Student: The target is a DUF349 domain-containing protein from Corynebacterium, and the binder is a 69-residue minibinder.

Target sequence: MSTDPGTLKDTATRRRREALAQWQHIGAGASACALAKSGVSFPAAKLAEGRVAALGELLRALKKSGSDDPRDHLRETETLRDRWVAERDGGDAGRSRDWEAYRTGGAEELEELAALFAV

Starting design: NVIEEAKEFIKTFDDDFSKKFAKSILEKLTLLREDFVKDEGMSEEEFEKIGKEFFDQWVNDLEEAKAAQ

Co-folded model of the target and the binder:
């Protein structure tokens, strides 16, 4: 595996499972804290949730394209990255800190993945 | 099952904001099921546990969003 550089699709799949596990770990701690308070979210949990969501969106897009060409996979990753970055930076008034963390998590994940597989 | 819970949850709201939010919860759970069960081979039982965790968190998110607006 490590001597075979792996594919973008395999890496995205693995990183989504890691993000899911991270989300579950943070969520377990947040539930324990939330017993004593109302309405407070943990931004770290939303950031992990955003990573899960962005990678899911990418993997579904790659499946829909049907292409196995690594260049097509990178192009799709870059397209999705640009969209998530635009949403993060759009700056709608009244957006919650949780929404911002969610978009940041997905944008950063896609940025890292695109950079890893860039030519 | 968590998908049916999400469908029933939508029916509990009359206002557009809550219904739209609740519908997005159902959509996200459906996509997670496709990804983890269909594409990655996760058992239905394991998905139900994970899905319930997401559902409960997103229900809380809706409650917080309504309190802020």
């Amino acid at each position: 595996m490590s001597t075979d550089p792996g594919t973008l699709k395999d890496t995205a799949t693995r990183r989504r499972r890691e993000a899911l596990a991270q989300w579950q770990h943070i969520g377990a701690g947040a539930s324990a804290c939330a017993l004593a308070k109302s309405g407070v979210s943990f931004p770290a949990a939303k950031l992990a949730e955003g990573r899960v969501a962005a990678l899911g969106e990418l993997l579904r897009a790659l499946k829909k394209s049907g292409s196995d060409d690594p260049r097509d996979h990178l192009r799709e990753t870059e397209t999705l990255r640009d969209r998530w970055v635009a949403e993060r930076d759009g700056g709608d008034a009244g957006r919650s800190r949780d929404w911002e963390a969610y978009r940041t998590g997905g944008a950063e994940e896609l940025e890292e993945l695109a950079a890893l597989f860039a030519v | 099952n968590v998908i049916e819970e999400a469908k029933e949850f939508i029916k509990t709201f009359d206002d557009d904001f809550s219904k739209k939010f609740a519908k997005s919860i159902l959509e996200k759970l459906t996509l997670l099921r496709e990804d983890f069960v269909k594409d990655e081979g996760m058992s239905e039982e394991e998905f139900e546990k994970i899905g319930k965790e997401f559902f409960d968190q997103w229900v809380n998110d809706l409650e917080e969003a309504k309190a802020a607006q």

What does the site look like?

Tutor: It is largely helical, with a loop alongside. The target offers a basic patch (R16, R17, R60, K63), which faces acidic residues on the binder's second helix. The binder's third helix runs over the target's hydrophobic L20 and W23, then past its charged K46, E49 and D98. All structures and outcomes here are computed, with no experimental confirmation.

Student: Would E53→W/Q57→V in the binder be a gain or a loss for binding?

Tutor: A large predicted loss. In the third helix, E53 and Q57 both rest against target W23, and E53 hydrogen-bonds to target Q24. The mutant cannot be placed reliably, so neither edit can be singled out. The starting design stays.

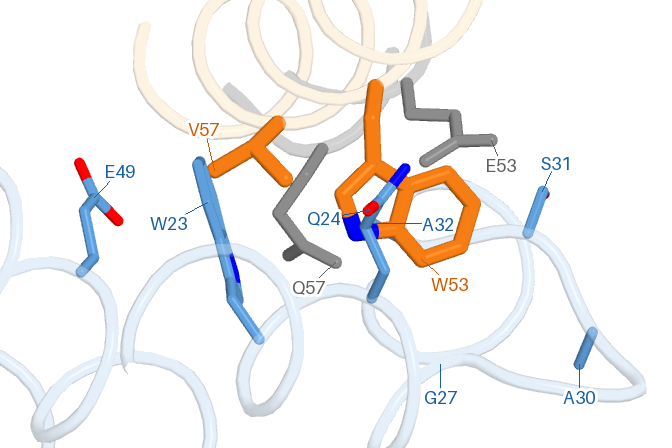
E53→W/Q57→V near target W23, Q24 and E49, with old side chains gray, new ones orange and target residues blue. Throughout, dashed lines are the polar contacts of just the one model drawn; only those that persist from model to model count as bonds in the text.

Student: Suppose D35→E were present. Would this become a poorer binder?

Tutor: Yes, it is predicted to be poorer. D35, in the second helix, forms salt bridges with target R16 and R60 and lies against R16. Glutamate keeps the bridges but leans on R60 instead. The charge is unchanged, so the extra length probably fits less well.

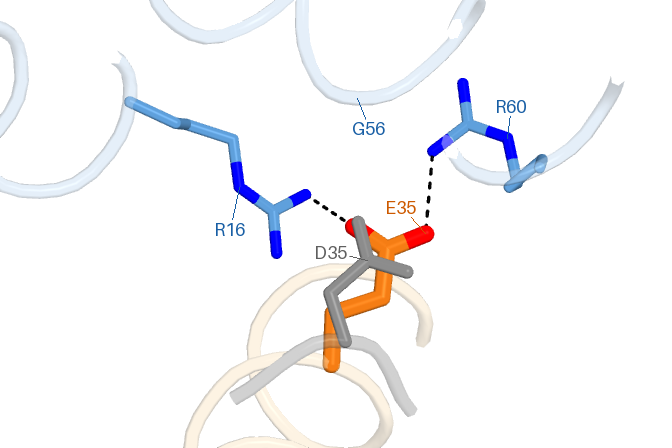
D35→E with target R16 and R60.

Student: Could you estimate whether W58→F strengthens, weakens or preserves binding?

Tutor: It weakens it greatly, by this prediction. W58, in the third helix, both touches target E49 and hydrogen-bonds to it. With phenylalanine, no dependable complex emerges. The indole's NH and its broad shape may both matter.

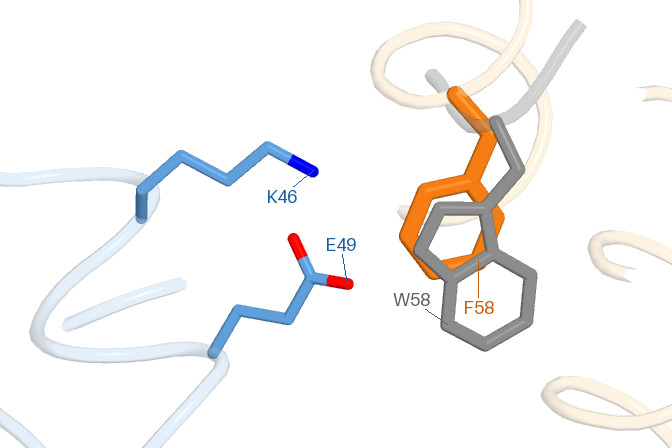
W58→F with target K46 and E49.

Student: Would I50→M/F54→L be a gain or a loss?

Tutor: A large loss, as modelled. These third-helix residues cover the hydrophobic patch, I50 on target L20 and F54 on target L20 and W23. The mutant's position on the target is uncertain. Hydrophobicity alone seems insufficient, though the pair doesn't reveal which edit hurts.

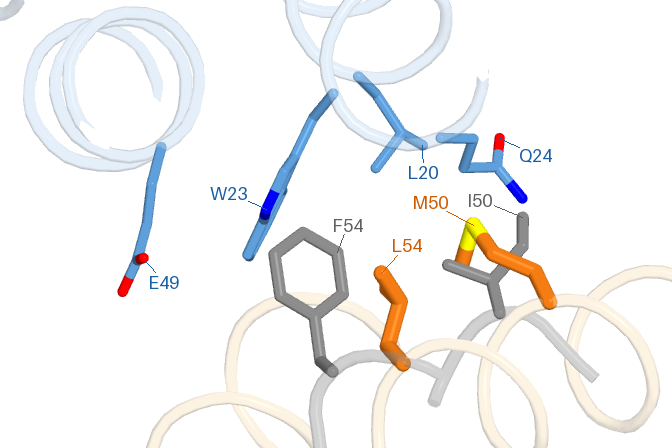
I50→M/F54→L with target L20, W23 and Q24.

Student: Suppose the binder carried D35→Q. Would it bind more poorly?

Tutor: Yes, far more poorly in the prediction, with no convincing bound arrangement. Neutral glutamine cannot replace aspartate's salt bridges to target R16 and R60. It is also longer, so it probably adds a charge penalty to glutamate's length penalty.

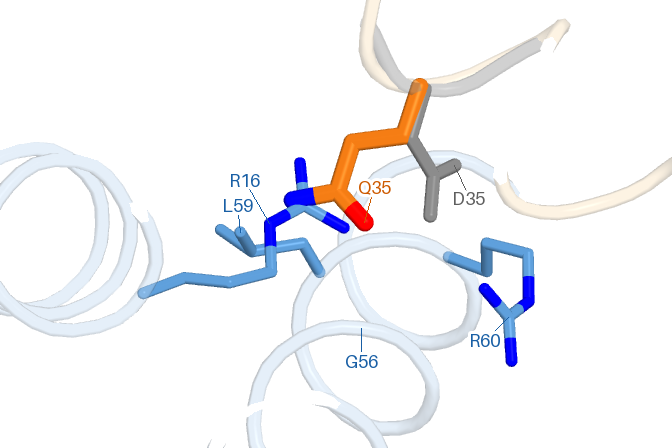
D35→Q laid onto the earlier design's pose, with target R16 and R60.

Student: What is your best estimate for Q57→F: stronger, weaker or preserved binding?

Tutor: Stronger, by this estimate. Glutamine contacts only target W23, while phenylalanine also reaches target F42, A45 and K46. The ring plausibly fills a space lined by aromatic and aliphatic carbons. Binder N60 also gains a hydrogen bond to the backbone of target G39. This becomes the best design so far, and Q57→F is carried forward.

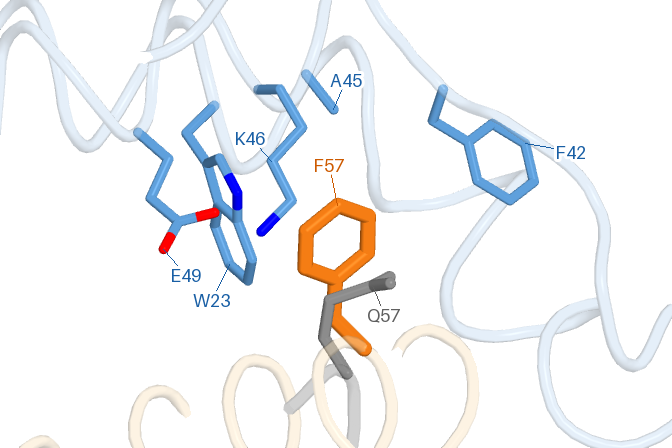
Q57→F with target W23, F42, A45 and K46.

Student: On that design, would D61→A be a gain or a loss?

Tutor: A large computed loss. D61, in the third helix, pairs with target K46 but also sits near the target's acidic E49 and D98. Alanine removes attraction and repulsion together, and the binder finds no settled placement. The salt bridge seems to outweigh the nearby like charges.

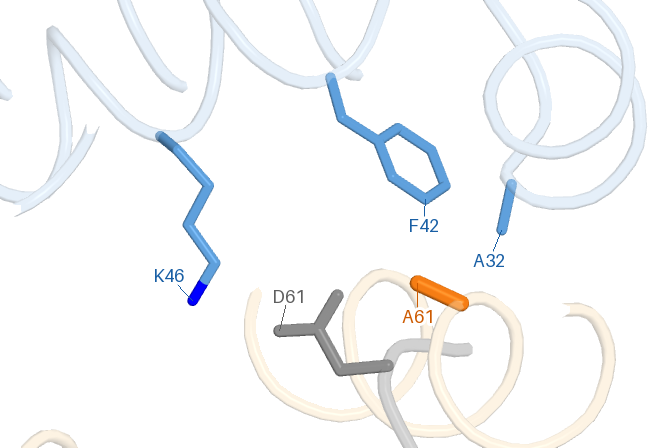
D61→A with target F42 and K46.

Student: Suppose E63→K/E64→Q were present. Would binding suffer?

Tutor: No, it is predicted to improve greatly. Late in the third helix, E63 grazes target S38 and G39, while E64 lies on target G39 and S41, close to the negative D98. The new lysine holds no stable contact, and the glutamine only brushes target G39, V40 and D98. Relief of charge repulsion is a plausible cause, but neither edit is isolated. Both join the best design so far.

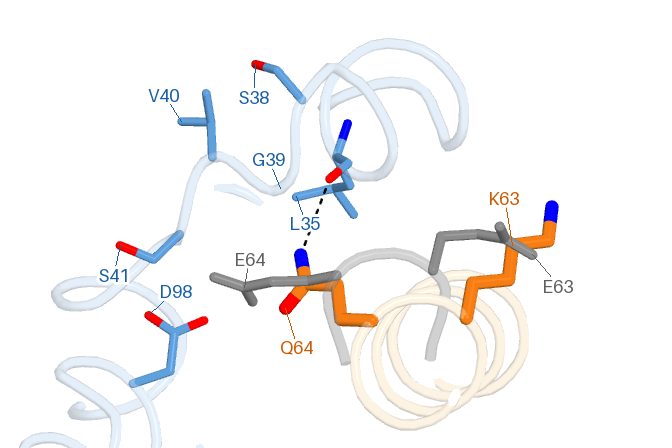
E63→K/E64→Q with target S38, G39, V40, S41 and D98.

Student: Would you expect F54→K/D61→W to strengthen, weaken or preserve binding?

Tutor: To weaken it severely, as predicted, leaving no trustworthy complex. One edit puts a charge where F54 covers target L20 and W23, and the other replaces the partner of target K46 with a bulky neutral ring. Either could be responsible.

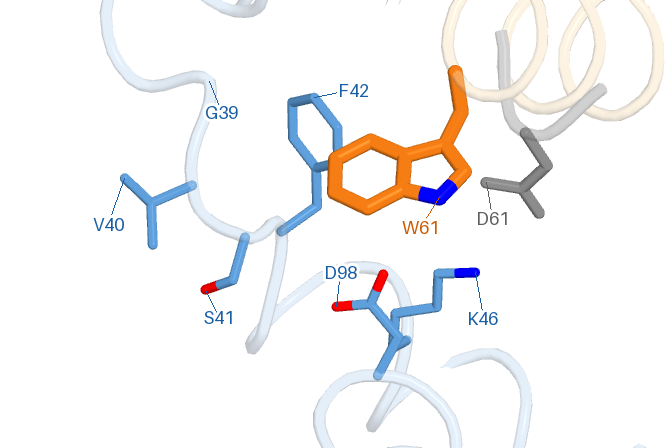
D61→W, one edit of the pair, with target F42, K46 and D98.

Student: Would W58→K be a gain or a loss?

Tutor: A large predicted loss. Lysine trades tryptophan's packing and hydrogen bond with target E49 for a salt bridge to it, but also brings positive charge near target K46. Binder F54 loses contact with target L20 as well. Taken with W58→F, this suggests that the position needs bulk and a hydrogen-bond donor together.

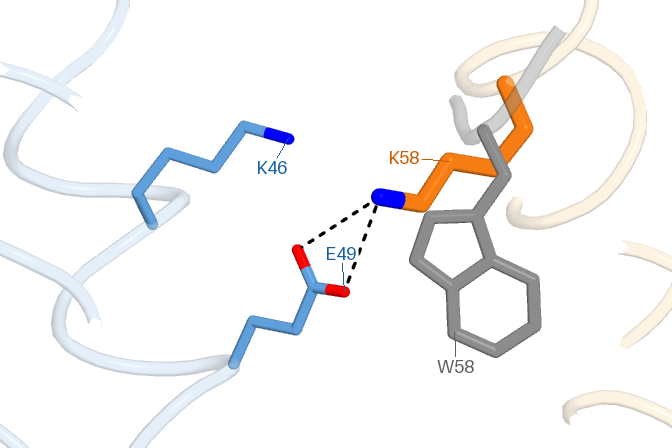
W58→K with target K46 and E49.

Student: Suppose Q64→M were added. Would this be a poorer binder?

Tutor: No, a better one, as modelled. Where glutamine only skims the target loop, methionine settles against its G39, V40 and S41. A flexible nonpolar chain probably suits that surface without repelling target D98. Binder D61 also gains contact with target W99, and binder K63 with target G39. The best design so far now carries M64.

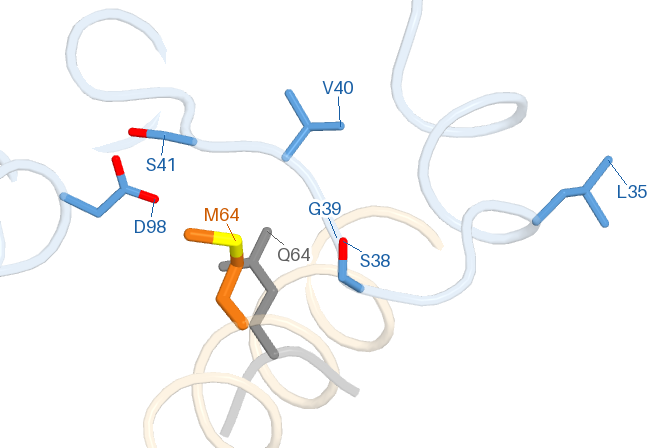
Q64→M with target G39, V40, S41 and D98.

Student: In this background, does D35→E strengthen, weaken or preserve binding?

Tutor: It weakens predicted binding, as before. Glutamate keeps the salt bridges to target R16 and R60 and the packing on R60, but loses the packing on R16. Binder E40 gains a bridge to target R16, which apparently doesn't compensate. The shorter acid again seems to fit better.

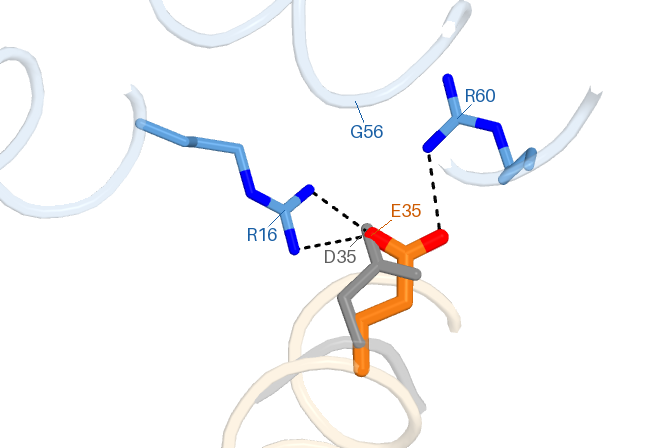
D35→E with target R16, G56 and R60.

Student: Would D56→A be a gain or a loss?

Tutor: Neither one, in the prediction. At this third-helix position, neither aspartate nor alanine engages the target consistently. Binder K63 slips off target G39 at little apparent cost. The edit is not kept.

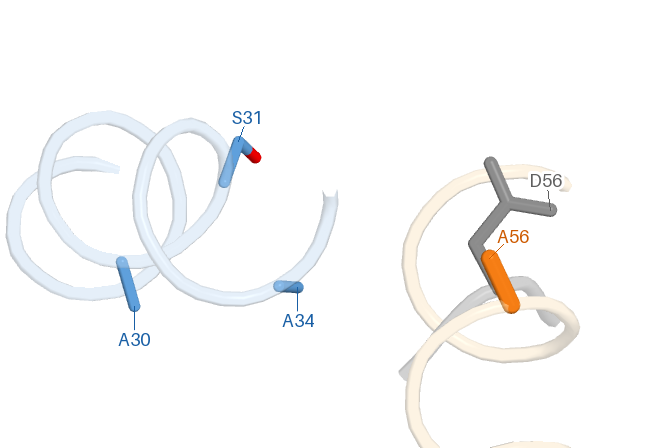
D56→A with target A30, S31 and A34.

Student: Suppose D35→E/D61→N were present. Would the binder be poorer?

Tutor: Yes, much poorer, as computed. E35 again gives up packing on target R16, while binder E40 gains a bridge there. N61 touches target F42 but loses the salt bridge to target K46 and the contact with W99. Binder F57 also leaves target E49, and binder N60 lets go of target G39 and V40. D35→E alone costs less, so D61→N probably adds damage, consistent with a need for negative charge there.

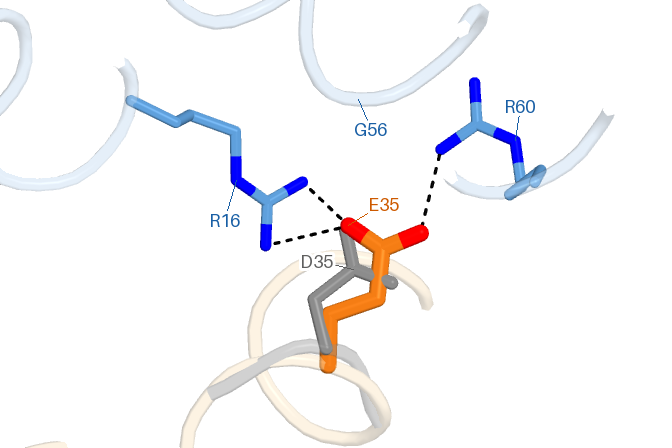
D35→E, one edit of the pair, with target R16 and R60.

Student: What is your estimate for D56→L: does it strengthen, weaken or preserve binding?

Tutor: It preserves it, by this estimate. Leucine reaches target A34, whereas aspartate has no lasting partner. That small contact may be too peripheral to matter, and D56 stays.

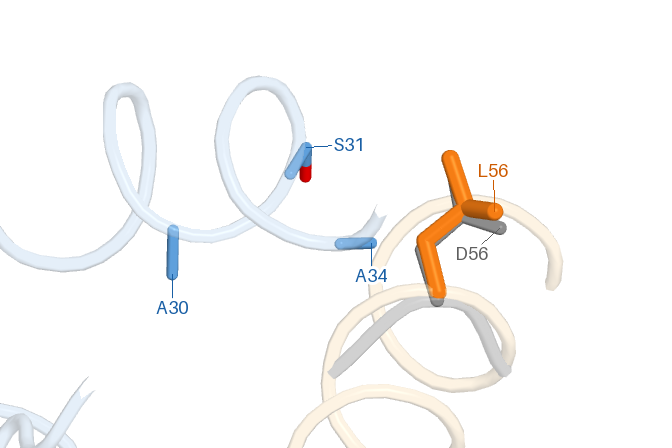
D56→L with target A30, S31 and A34.

Student: Would A67→K be a gain or a loss?

Tutor: Neither, as modelled. Near the binder's C-terminus, alanine hardly reaches target S38, while lysine hydrogen-bonds to the backbone of target S38 and G39. Such bonds may only repay the cost of displacing water and fixing a flexible chain. The edit is not carried forward.

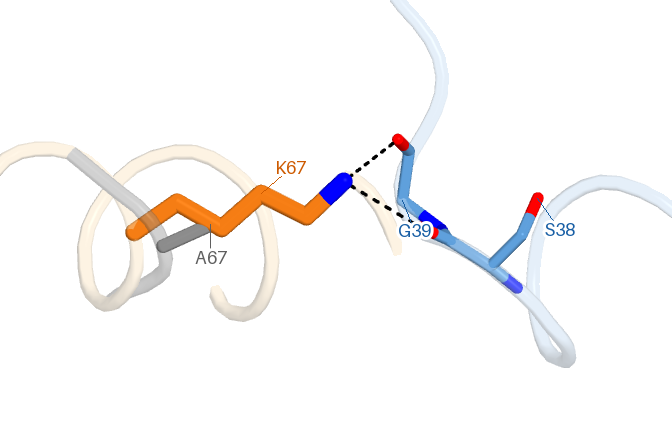
A67→K with target S38 and G39.

Student: Suppose F54→Y were present. Would binding be poorer?

Tutor: Yes, it is predicted to be far poorer. Tyrosine still lies on target L20 and W23, so the local contacts don't explain the drop. Elsewhere, binder D61 leaves target W99 and binder K63 leaves target G39, while binder E40 gains a bridge to target R16. Burying the hydroxyl may be costly, but that is a guess.

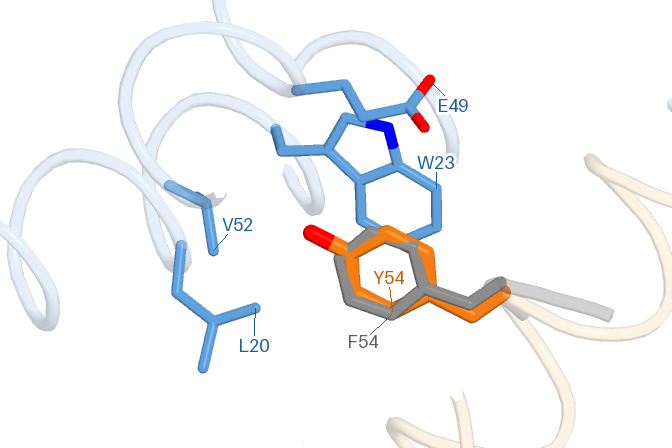
F54→Y with target L20, W23, E49 and V52.

Student: Could you estimate whether I50→Y strengthens, weakens or preserves binding?

Tutor: It sharply weakens computed binding. Tyrosine keeps isoleucine's contact with target L20 and adds packing and a hydrogen bond to target Q24. Further along the helix, however, binder F57 loses target E49, binder N60 its backbone bond to target V40, and binder D61 its contact with target W99. The larger ring may nudge the helix out of place.

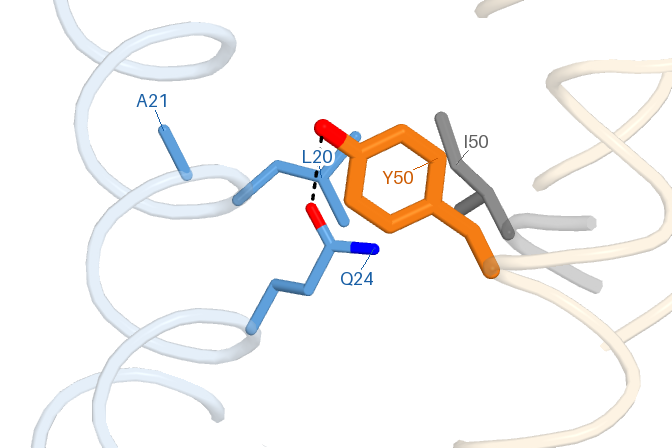
I50→Y with target L20, A21 and Q24.

Student: Which design comes out best overall?

Tutor: The one with Q57→F/E63→K/E64→M relative to the start. It is predicted to bind far better than the starting design, and its interface is modelled with confidence.

Final design: NVIEEAKEFIKTFDDDFSKKFAKSILEKLTLLREDFVKDEGMSEEEFEKIGKEFFDFWVNDLKMAKAAQ

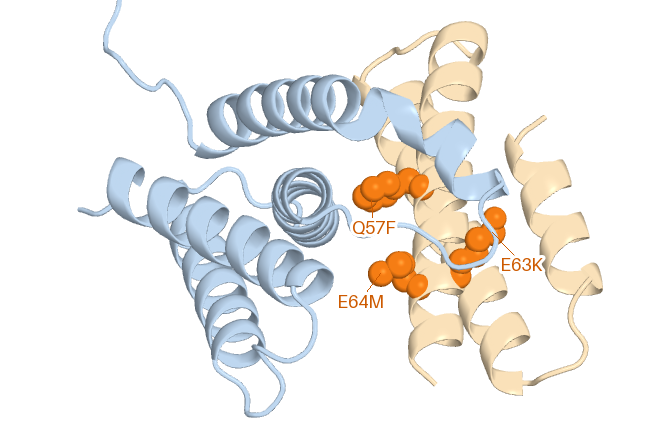
The whole final complex, with the target pale blue, the binder pale orange and the side chains of Q57→F/E63→K/E64→M as orange spheres.

Student: So what does this target want from a binder?

Tutor: The predictions favor a closely fitted hydrophobic center with a short acid on either side. Binder position 35 does best with aspartate, between target R16 and R60, and so does binder position 61, beside target K46. In the center they favor binder I50 and F54 over target L20 and W23, phenylalanine at binder position 57 reaching target W23 and F42, and tryptophan at binder position 58 hydrogen-bonding to target E49. By the target loop, they favor replacing the binder's acidic pair at 63 and 64, with methionine ahead of glutamine at 64. Lysine's own contribution at 63 is unresolved.

They disfavor lengthening the acid at binder position 35, neutralizing 35 or 61, putting tyrosine at 50 or 54, and exchanging the tryptophan at 58 for phenylalanine or lysine. Binder positions 56 and 67 tolerate the edits tried but gain nothing from them, so a new contact is no guarantee of stronger predicted binding.